# Mutating a nanobody against Cas2

The target is the CRISPR-associated protein Cas2 from Bacillus: MSNLKMITYVLKKPERYYEDFIKAIKDYETCAKITEFTWFVSTSDSCIRIMDTLKKHIDFNDRLFITEISGVSAWQNIICKT

The starting nanobody, numbered sequentially along its chain like the target: QVQLAESGGGLVQAGGSLRLSCAASGRGFTVIKMGWFRQAPGKERDFVAGIRASRGYTYYADSVKGRFTITRDNYKNTLYLQMDSLKPEDTAVYYCKGLFEHASTGSAYDVWGQGTLVTVSS

Predicted complex (target, then binder):
């Protein structure tokens, strides 16, 4: 069971409409913003539980995808500073 | 258990108007968000309009923006869709959807209505 999850989304409205959504992601003790629309979180919560938590804060026509991550990664110009 | 019941569908000429209603009944829930979807024959169910309960934010598919208006009566737990300037391509079964939260547990769940047919003739 992987504790590392990727959260990625497409939100139709300007960012100010999603403060509660971003707060819910940041409430995970360990989180890192990877790109403008992608976060990694470390949590024992299942992908379904994370979806149920986060879907409360978005619109029905917004897109949200959550998956477990394992294996090797590569990157260029990610956002995370820490 | 929450139940959703749609009404107000029917046959209308292009350029006409219809108002759909969706009554939410049941006990022990909080409304998180509600919306309308539609499904034309042979097509997937597509988003039409939605409203978030807590802040009242409304949002629309591009194809209906400026023609359709979503509203909610918080007291009656009833969702409305005012459809103006109707076009033949608006012909579909319209479904009400809600995301609700159990008052006792805080668990969220989706509910769909049974649908109401809207036919727009040219």
């Amino acid at each position: 069971m992987s504790n590392l999850k990727m959260i990625t989304y497409v939100l139709k409205k300007p960012e100010r409409y999603y403060e509660d959504f971003i707060k819910a992601i940041k409430d995970y003790e360990t989180c890192a913003k990877i790109t403008e629309f992608t976060w990694f979180v470390s949590t024992s919560d299942s992908c379904i539980r994370i979806m149920d938590t986060l879907k409360k804060h978005i619109d029905f026509n917004d897109r949200l995808f959550i998956t477990e991550i394992s294996g090797v990664s590569a990157w260029q110009n990610i956002i995370c500073k820490t | 258990q929450v139940q959703l019941a749609e009404s107000g569908g029917g046959l209308v000429q292009a350029g006409g108007s219809l108002r759909l209603s969706c009554a939410a009944s049941g006990r022990g829930f909080t409304v998180i968000k509600m919306g309308w979807f539609r499904q034309a024959p042979g097509k997937e169910r597509d988003f039409v309009a939605g409203i978030r309960a807590s802040r009242g934010y409304t949002y629309y598919a591009d194809s209906v923006k400026g023609r359709f208006t979503i509203t909610r009566d918080n007291y009656k737990n009833t969702l409305y869709l005012q459809m103006d300037s109707l076009k033949p391509e608006d012909t579909a079964v319209y479904y009400c959807k809600g995301l609700f939260e159990h008052a006792s547990t805080g668990s969220a769940y989706d509910v769909w209505g049974q649908g109401t047919l809207v036919t727009v003739s040219s």

All structures and binding changes here are computed predictions, not measurements.

## Mutant 1

Problem: The starting design is the first reference. Its CDR2 Arg52 forms a salt bridge with target Asp59, hydrogen-bonds to the Tyr17 backbone and touches Ile58. Its CDR3 Leu99 lies against target Lys55 and Phe60. Are R52H and L99W predicted to make it stickier?

Solution: No, far less sticky. The model finds no convincing placement for the mutant. Histidine is shorter than arginine and mostly uncharged, and tryptophan may be too bulky, but either could be responsible.

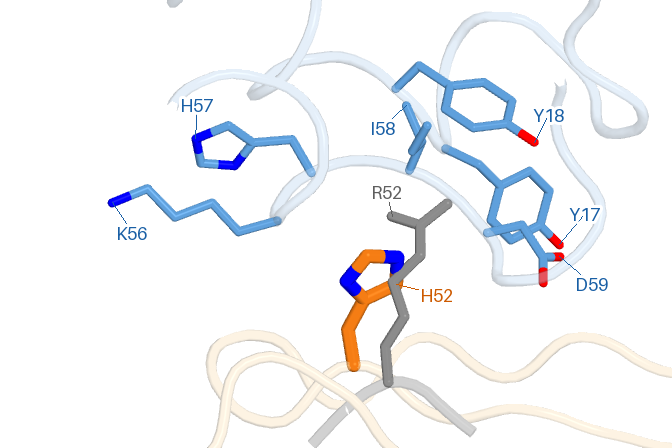
R52H near target Tyr17, Ile58 and Asp59, with the old side chain gray, the new one orange and target residues blue. These views use one predicted model apiece and draw its polar contacts as dashes; some don't hold up in repeat predictions, and the text doesn't count them.

## Mutant 2

Problem: R52K replaces the same arginine. Y59N removes a CDR2 tyrosine that rests on target Asp59, Phe60 and Asn61 and hydrogen-bonds to the Phe60 backbone. Is the pair a gain, a loss or neutral for predicted binding?

Solution: A loss. Lys52 keeps the salt bridge but bonds to the backbone of target His57 instead of Tyr17. Asn59 bonds to target Asn61 and leaves Phe60. Charge alone may not replace arginine's branched hydrogen-bonding tip, though the mutations are not separated.

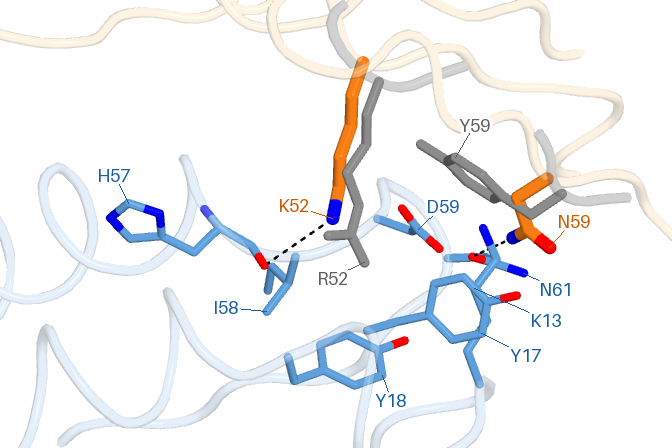
R52K and Y59N among target Tyr17, His57, Asp59 and Asn61.

## Mutant 3

Problem: Binder Phe29 in CDR1 makes no lasting target contact, while Ala108 in CDR3 touches target Lys56. In the model, do F29Y and A108V tighten or loosen the complex?

Solution: They tighten it, and this becomes the reference. Val108 reaches target Asp52 as well as Lys56, while Tyr29 still has no steady contact. Binder Arg52 gains a bond to the target His57 backbone, and binder Gly106 loses one to Lys56. Fuller packing by valine is plausible but untested alone.

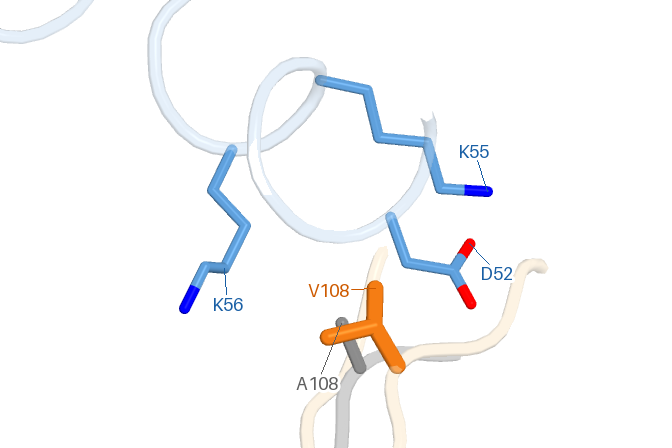
A108V beside target Asp52 and Lys56.

## Mutant 4

Problem: Binder Leu99 now touches target Lys55, Lys56 and Phe60, and Val108 touches Asp52 and Lys56. Do L99P and V108I reduce the predicted hold?

Solution: Yes, greatly, and no reliable bound arrangement emerges. Proline restricts the backbone and lacks an amide hydrogen, so it may distort CDR3. Isoleucine's share is unknown.

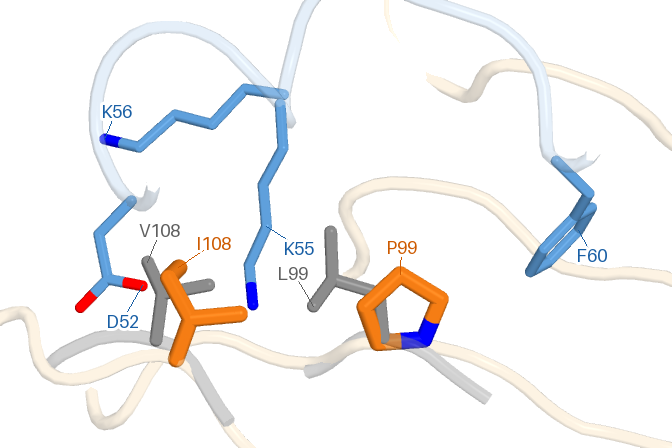
V108I and L99P near target Asp52, Lys55, Lys56 and Phe60.

## Mutant 5

Problem: Binder Tyr59 covers target Asp59 through Asn61, and Lys97 in CDR3 leans on target Phe60. Suppose Y59D and K97S were present. Would the model expect a poorer binder?

Solution: Yes, a poorer one. The new aspartate pairs with target Arg16 but sits close to the target's own Asp59. Ser97 hardly reaches Phe60, and binder Leu99 loses it. Charge repulsion and an uncovered ring probably outweigh CDR2's new contacts with target Arg16 and Tyr17.

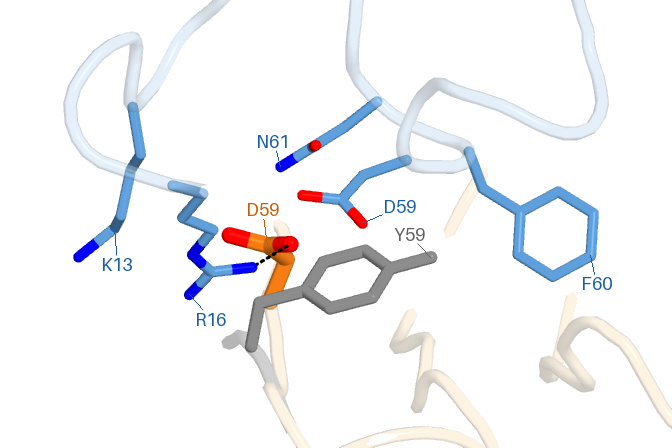
Y59D with target Arg16, Asp59 and Phe60.

## Mutant 6

Problem: Y59F strips the hydroxyl from that same binder tyrosine. G98N adds a side chain to a CDR3 glycine that grazes target Phe60. Do they weaken or strengthen the predicted grip?

Solution: Neither; it is essentially unchanged, and the reference stays. Phe59 loses the hydrogen bond but keeps the packing and adds target Lys13. Asn98 still only grazes Phe60. The hydroxyl appears dispensable.

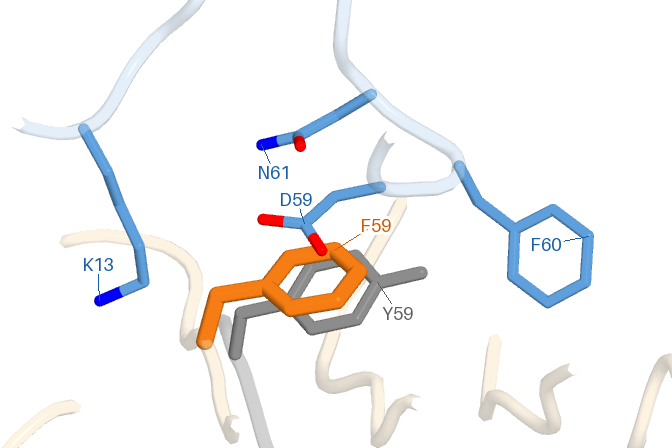
Y59F beside target Lys13, Asp59, Phe60 and Asn61.

## Mutant 7

Problem: Binder Ile32 in CDR1 rests against target Lys56. Does I32W make the modelled binder stickier?

Solution: Yes, stickier, and it becomes the reference. Trp32 also rests on Lys56, which binder Val108 no longer touches. This mutation stands alone, so it earns the credit. A broad aromatic face probably suits lysine's hydrocarbon stem and positive tip.

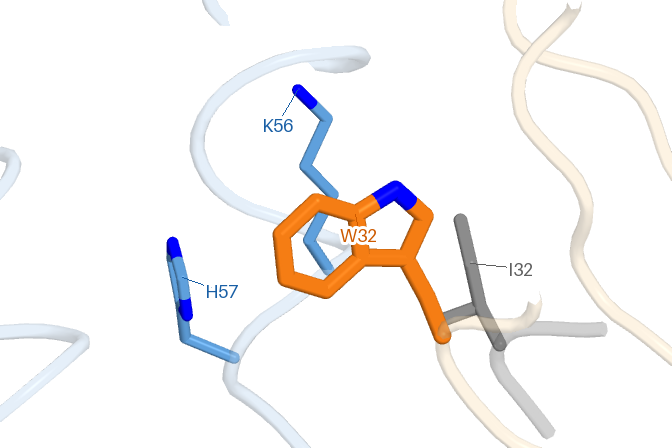
I32W next to target Lys56 and His57.

## Mutant 8

Problem: W32I restores the smaller binder residue against target Lys56. H102D changes a CDR3 histidine with no regular target contact. Label the pair a predicted gain, loss or neutral.

Solution: Loss. Ile32 and Val108 again share Lys56, and Asp102 finds no steady partner. CDR2 loses contacts with target Lys13, Tyr17 and Tyr18. Reversing the previous gain could explain the result without any effect from H102D.

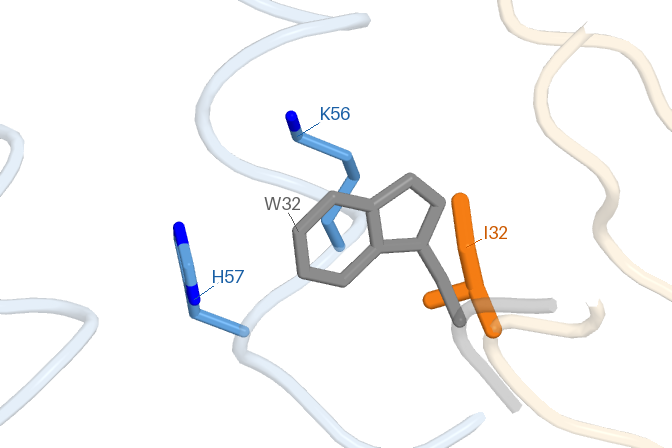
W32I next to target Lys56 and His57.

## Mutant 9

Problem: Binder Lys33 in CDR1 hydrogen-bonds to the backbones of target Lys55 and Ile58 and touches Phe60. Binder Tyr57 in CDR2 sits on target Tyr17. Do K33E and Y57R tighten or loosen the computed complex?

Solution: They loosen it sharply. Glu33 swaps those bonds for one to the Phe60 backbone and approaches the like charge of target Asp59. Arg57 stays on Tyr17, but binder Arg52 shifts and Arg55 loses a salt bridge to target Asp20. Glutamate cannot donate to backbone carbonyls as lysine does, a likely cost, though Y57R may also contribute.

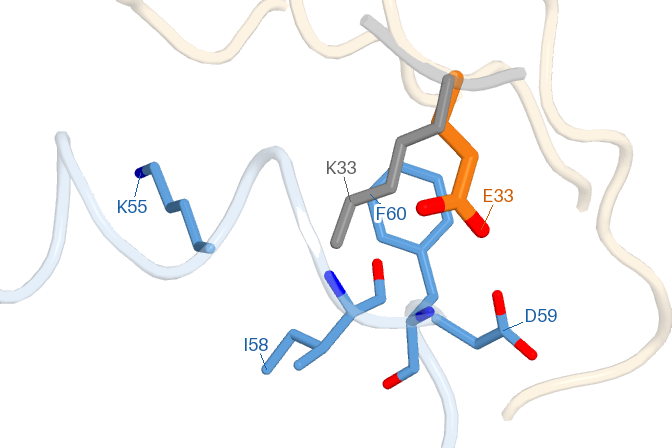
K33E among target Lys55, Ile58, Asp59 and Phe60.

## Mutant 10

Problem: Binder Trp32 lies on target Lys56, and the backbone of Thr58 in CDR2 bonds to target Lys13. Do W32D and T58E reduce the expected hold?

Solution: Yes, it is reduced. Neither acid makes a lasting contact, despite the nearby lysines. Binder Tyr57 gains target Lys13 and Asp59, while Arg52 loses Tyr17 and Tyr18. At position 32, surface coverage seems more useful than opposite charge.

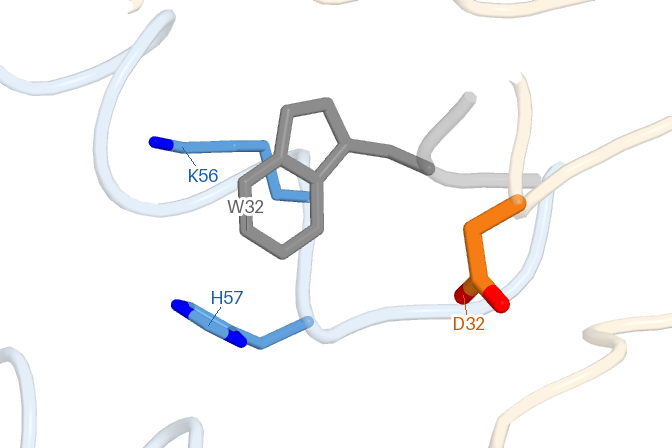
W32D near target Lys56 and His57.

## Mutant 11

Problem: In the reference, binder Leu99 touches target Lys55 and Lys56, and Glu101 in CDR3 forms a salt bridge with Lys56. With L99Y and E101D, would predicted binding be poorer?

Solution: Yes, poorer. Tyr99 adds contact with target Phe60 and a bond to the Asp52 backbone, but Asp101 scarcely reaches Lys56. The larger ring may keep the shorter acid from its partner.

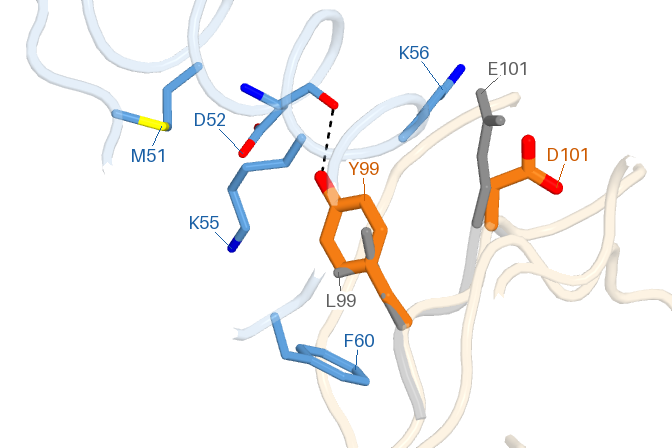
L99Y and E101D beside target Asp52, Lys55, Lys56 and Phe60.

## Mutant 12

Problem: Binder Gly98 only brushes target Phe60. Does G98D weaken or strengthen the modelled grip?

Solution: It weakens it. Asp98 also only brushes Phe60, and binder Arg52 loses target Tyr18. These contacts explain little. Since asparagine appeared tolerated here, the charge is a likelier problem than size.

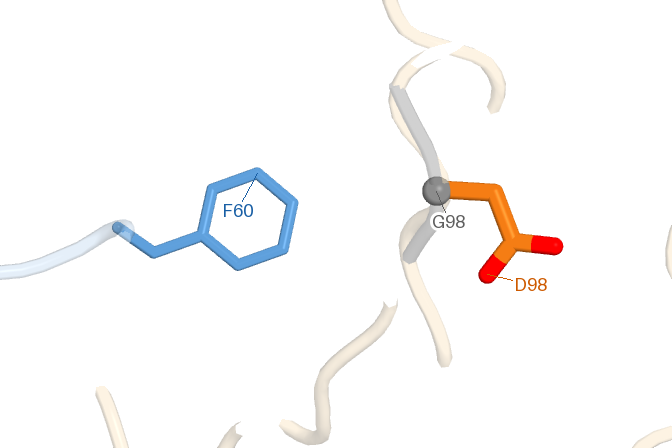
G98D near target Phe60.

## Mutant 13

Problem: L99P and E101D alter the binder leucine on target Lys55 and Lys56 and the glutamate paired with Lys56. Is the mutant predicted to be stickier?

Solution: No, much less sticky, with no trustworthy bound structure. Both mutants containing Pro99 behave this way, which suggests the loop does not tolerate it.

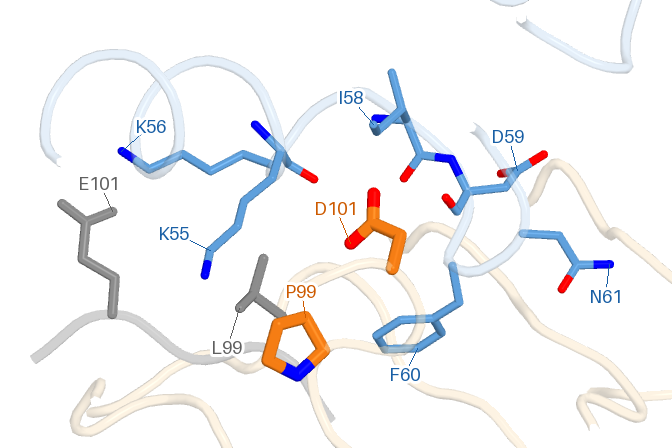
L99P and E101D laid onto the earlier design's pose, near target Lys55, Lys56 and Phe60.

## Mutant 14

Problem: Binder Ser54 in CDR2 just reaches target Asp20, while Tyr59 now touches target Lys13, Asp59 and Asn61. Are S54K and Y59S a gain, a loss or neutral in the prediction?

Solution: A gain, and the mutant becomes the reference. Lys54 lies against Asp20 and forms a salt bridge with it. Ser59 retains only target Asp59. The new charge pair is the likelier benefit, although neither mutation is isolated. A ring at binder position 59 is evidently not essential.

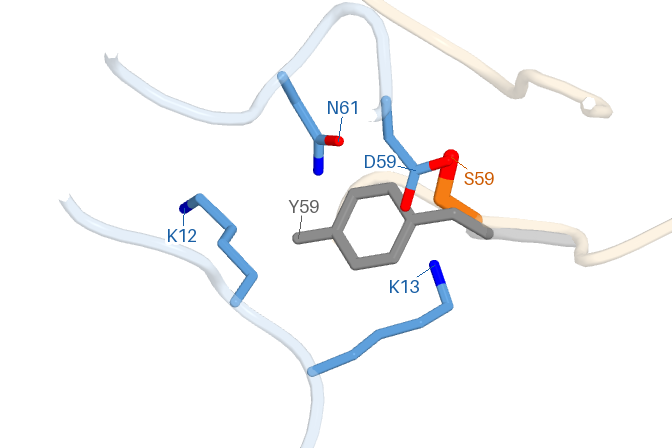
Y59S near target Lys13, Asp59 and Asn61.

## Mutant 15

Problem: Binder Glu101 still pairs with target Lys56. In the model, does E101D alone tighten or loosen the complex?

Solution: Neither; the complex is about as tight, and the reference stays. Asp101 keeps the salt bridge. Either acid can serve here, which casts more suspicion on position 99 in mutants 11 and 13.

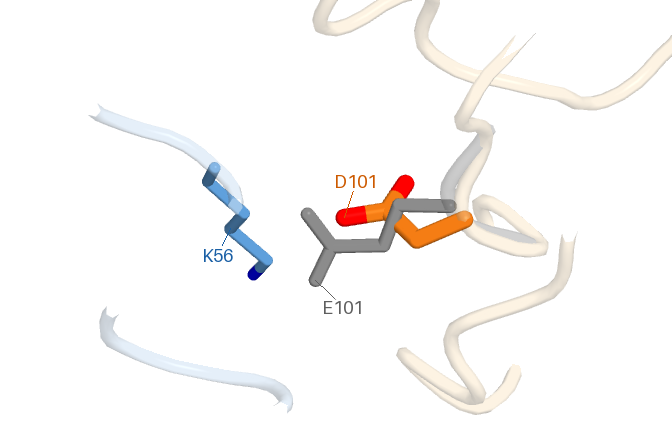
E101D with target Lys56.

## Mutant 16

Problem: Binder Arg55 in CDR2 forms salt bridges with target Glu19 and Asp20. Does R55L reduce the predicted hold?

Solution: No, it is about the same, and the reference is kept. Leu55 hardly touches Asp20, and binder Arg52 and Lys54 lose some packing. Lys54 keeps its salt bridge, so the arginine's may be largely redundant.

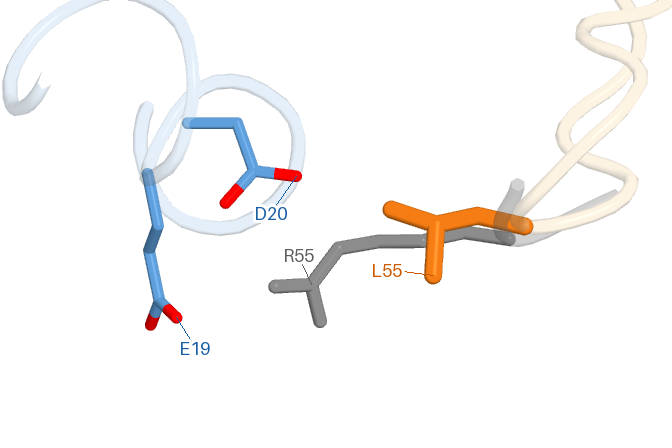
R55L near target Glu19 and Asp20.

## Mutant 17

Problem: Binder Tyr57 rests on target Tyr17, and Val108 on target Asp52. Suppose Y57R and V108P were present. Would the computed binding be poorer?

Solution: Yes, far poorer. Yet Arg57 adds a bond to the Tyr17 backbone and a salt bridge with target Glu19, and Pro108 touches both Asp52 and Lys56. Binder Arg52 loses packing on target Tyr18 and His57. The contacts hardly explain so large a drop; proline may strain CDR3, and both mutants containing Arg57 fare badly.

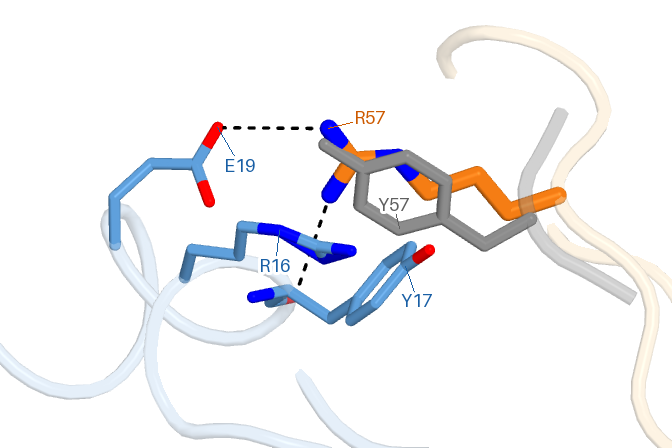
Y57R beside target Arg16, Tyr17 and Glu19.

## The resulting design

The best design is mutant 14, which carries F29Y, I32W, S54K, Y59S and A108V. It is predicted to bind far better than the start, with a confidently modelled interface.

Its sequence: QVQLAESGGGLVQAGGSLRLSCAASGRGYTVWKMGWFRQAPGKERDFVAGIRAKRGYTSYADSVKGRFTITRDNYKNTLYLQMDSLKPEDTAVYYCKGLFEHASTGSVYDVWGQGTLVTVSS

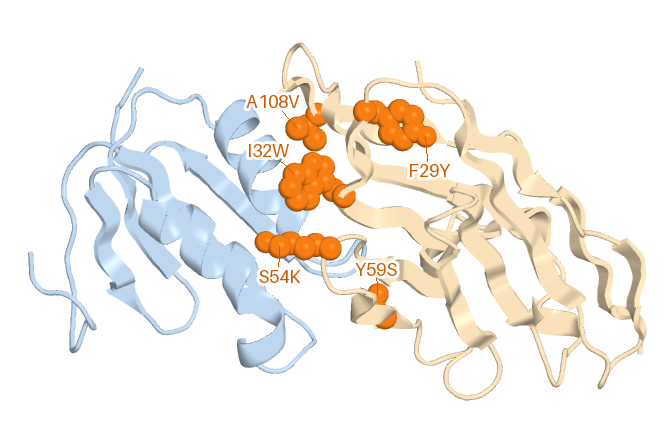
The whole final complex, with the target pale blue, the binder pale orange and side chains that differ from the start as orange spheres.

## What this target wants

The predictions favor both covering and pairing with the target's helical Lys55 and Lys56. Binder Trp32 supplies an aromatic face against Lys56 and His57, Leu99 packs on both lysines, and Val108 touches nearby Asp52. Either acid at binder position 101 pairs with Lys56, while Asp110 pairs with Lys55.

Around the target loop from Ile58 to Asn61, they favor keeping binder Lys33 for backbone hydrogen bonds and Arg52 for its salt bridge to Asp59 and its backbone bonds to Tyr17 and His57. Binder Lys97 and the framework residues Phe37 and Phe47 cover target Phe60, though the framework pair is never varied.

At the target helix bearing Tyr17 and Asp20, they favor binder Tyr57 and a positive charge at 54. Binder positions 55 and 59 are more forgiving.

The predictions disfavor aspartate at binder position 98. On evidence from paired mutations, they also discourage acids at 32, 33 and 59, large rings at 99, arginine at 57 and proline at 99 or 108. Extra contacts alone do not ensure better predicted binding.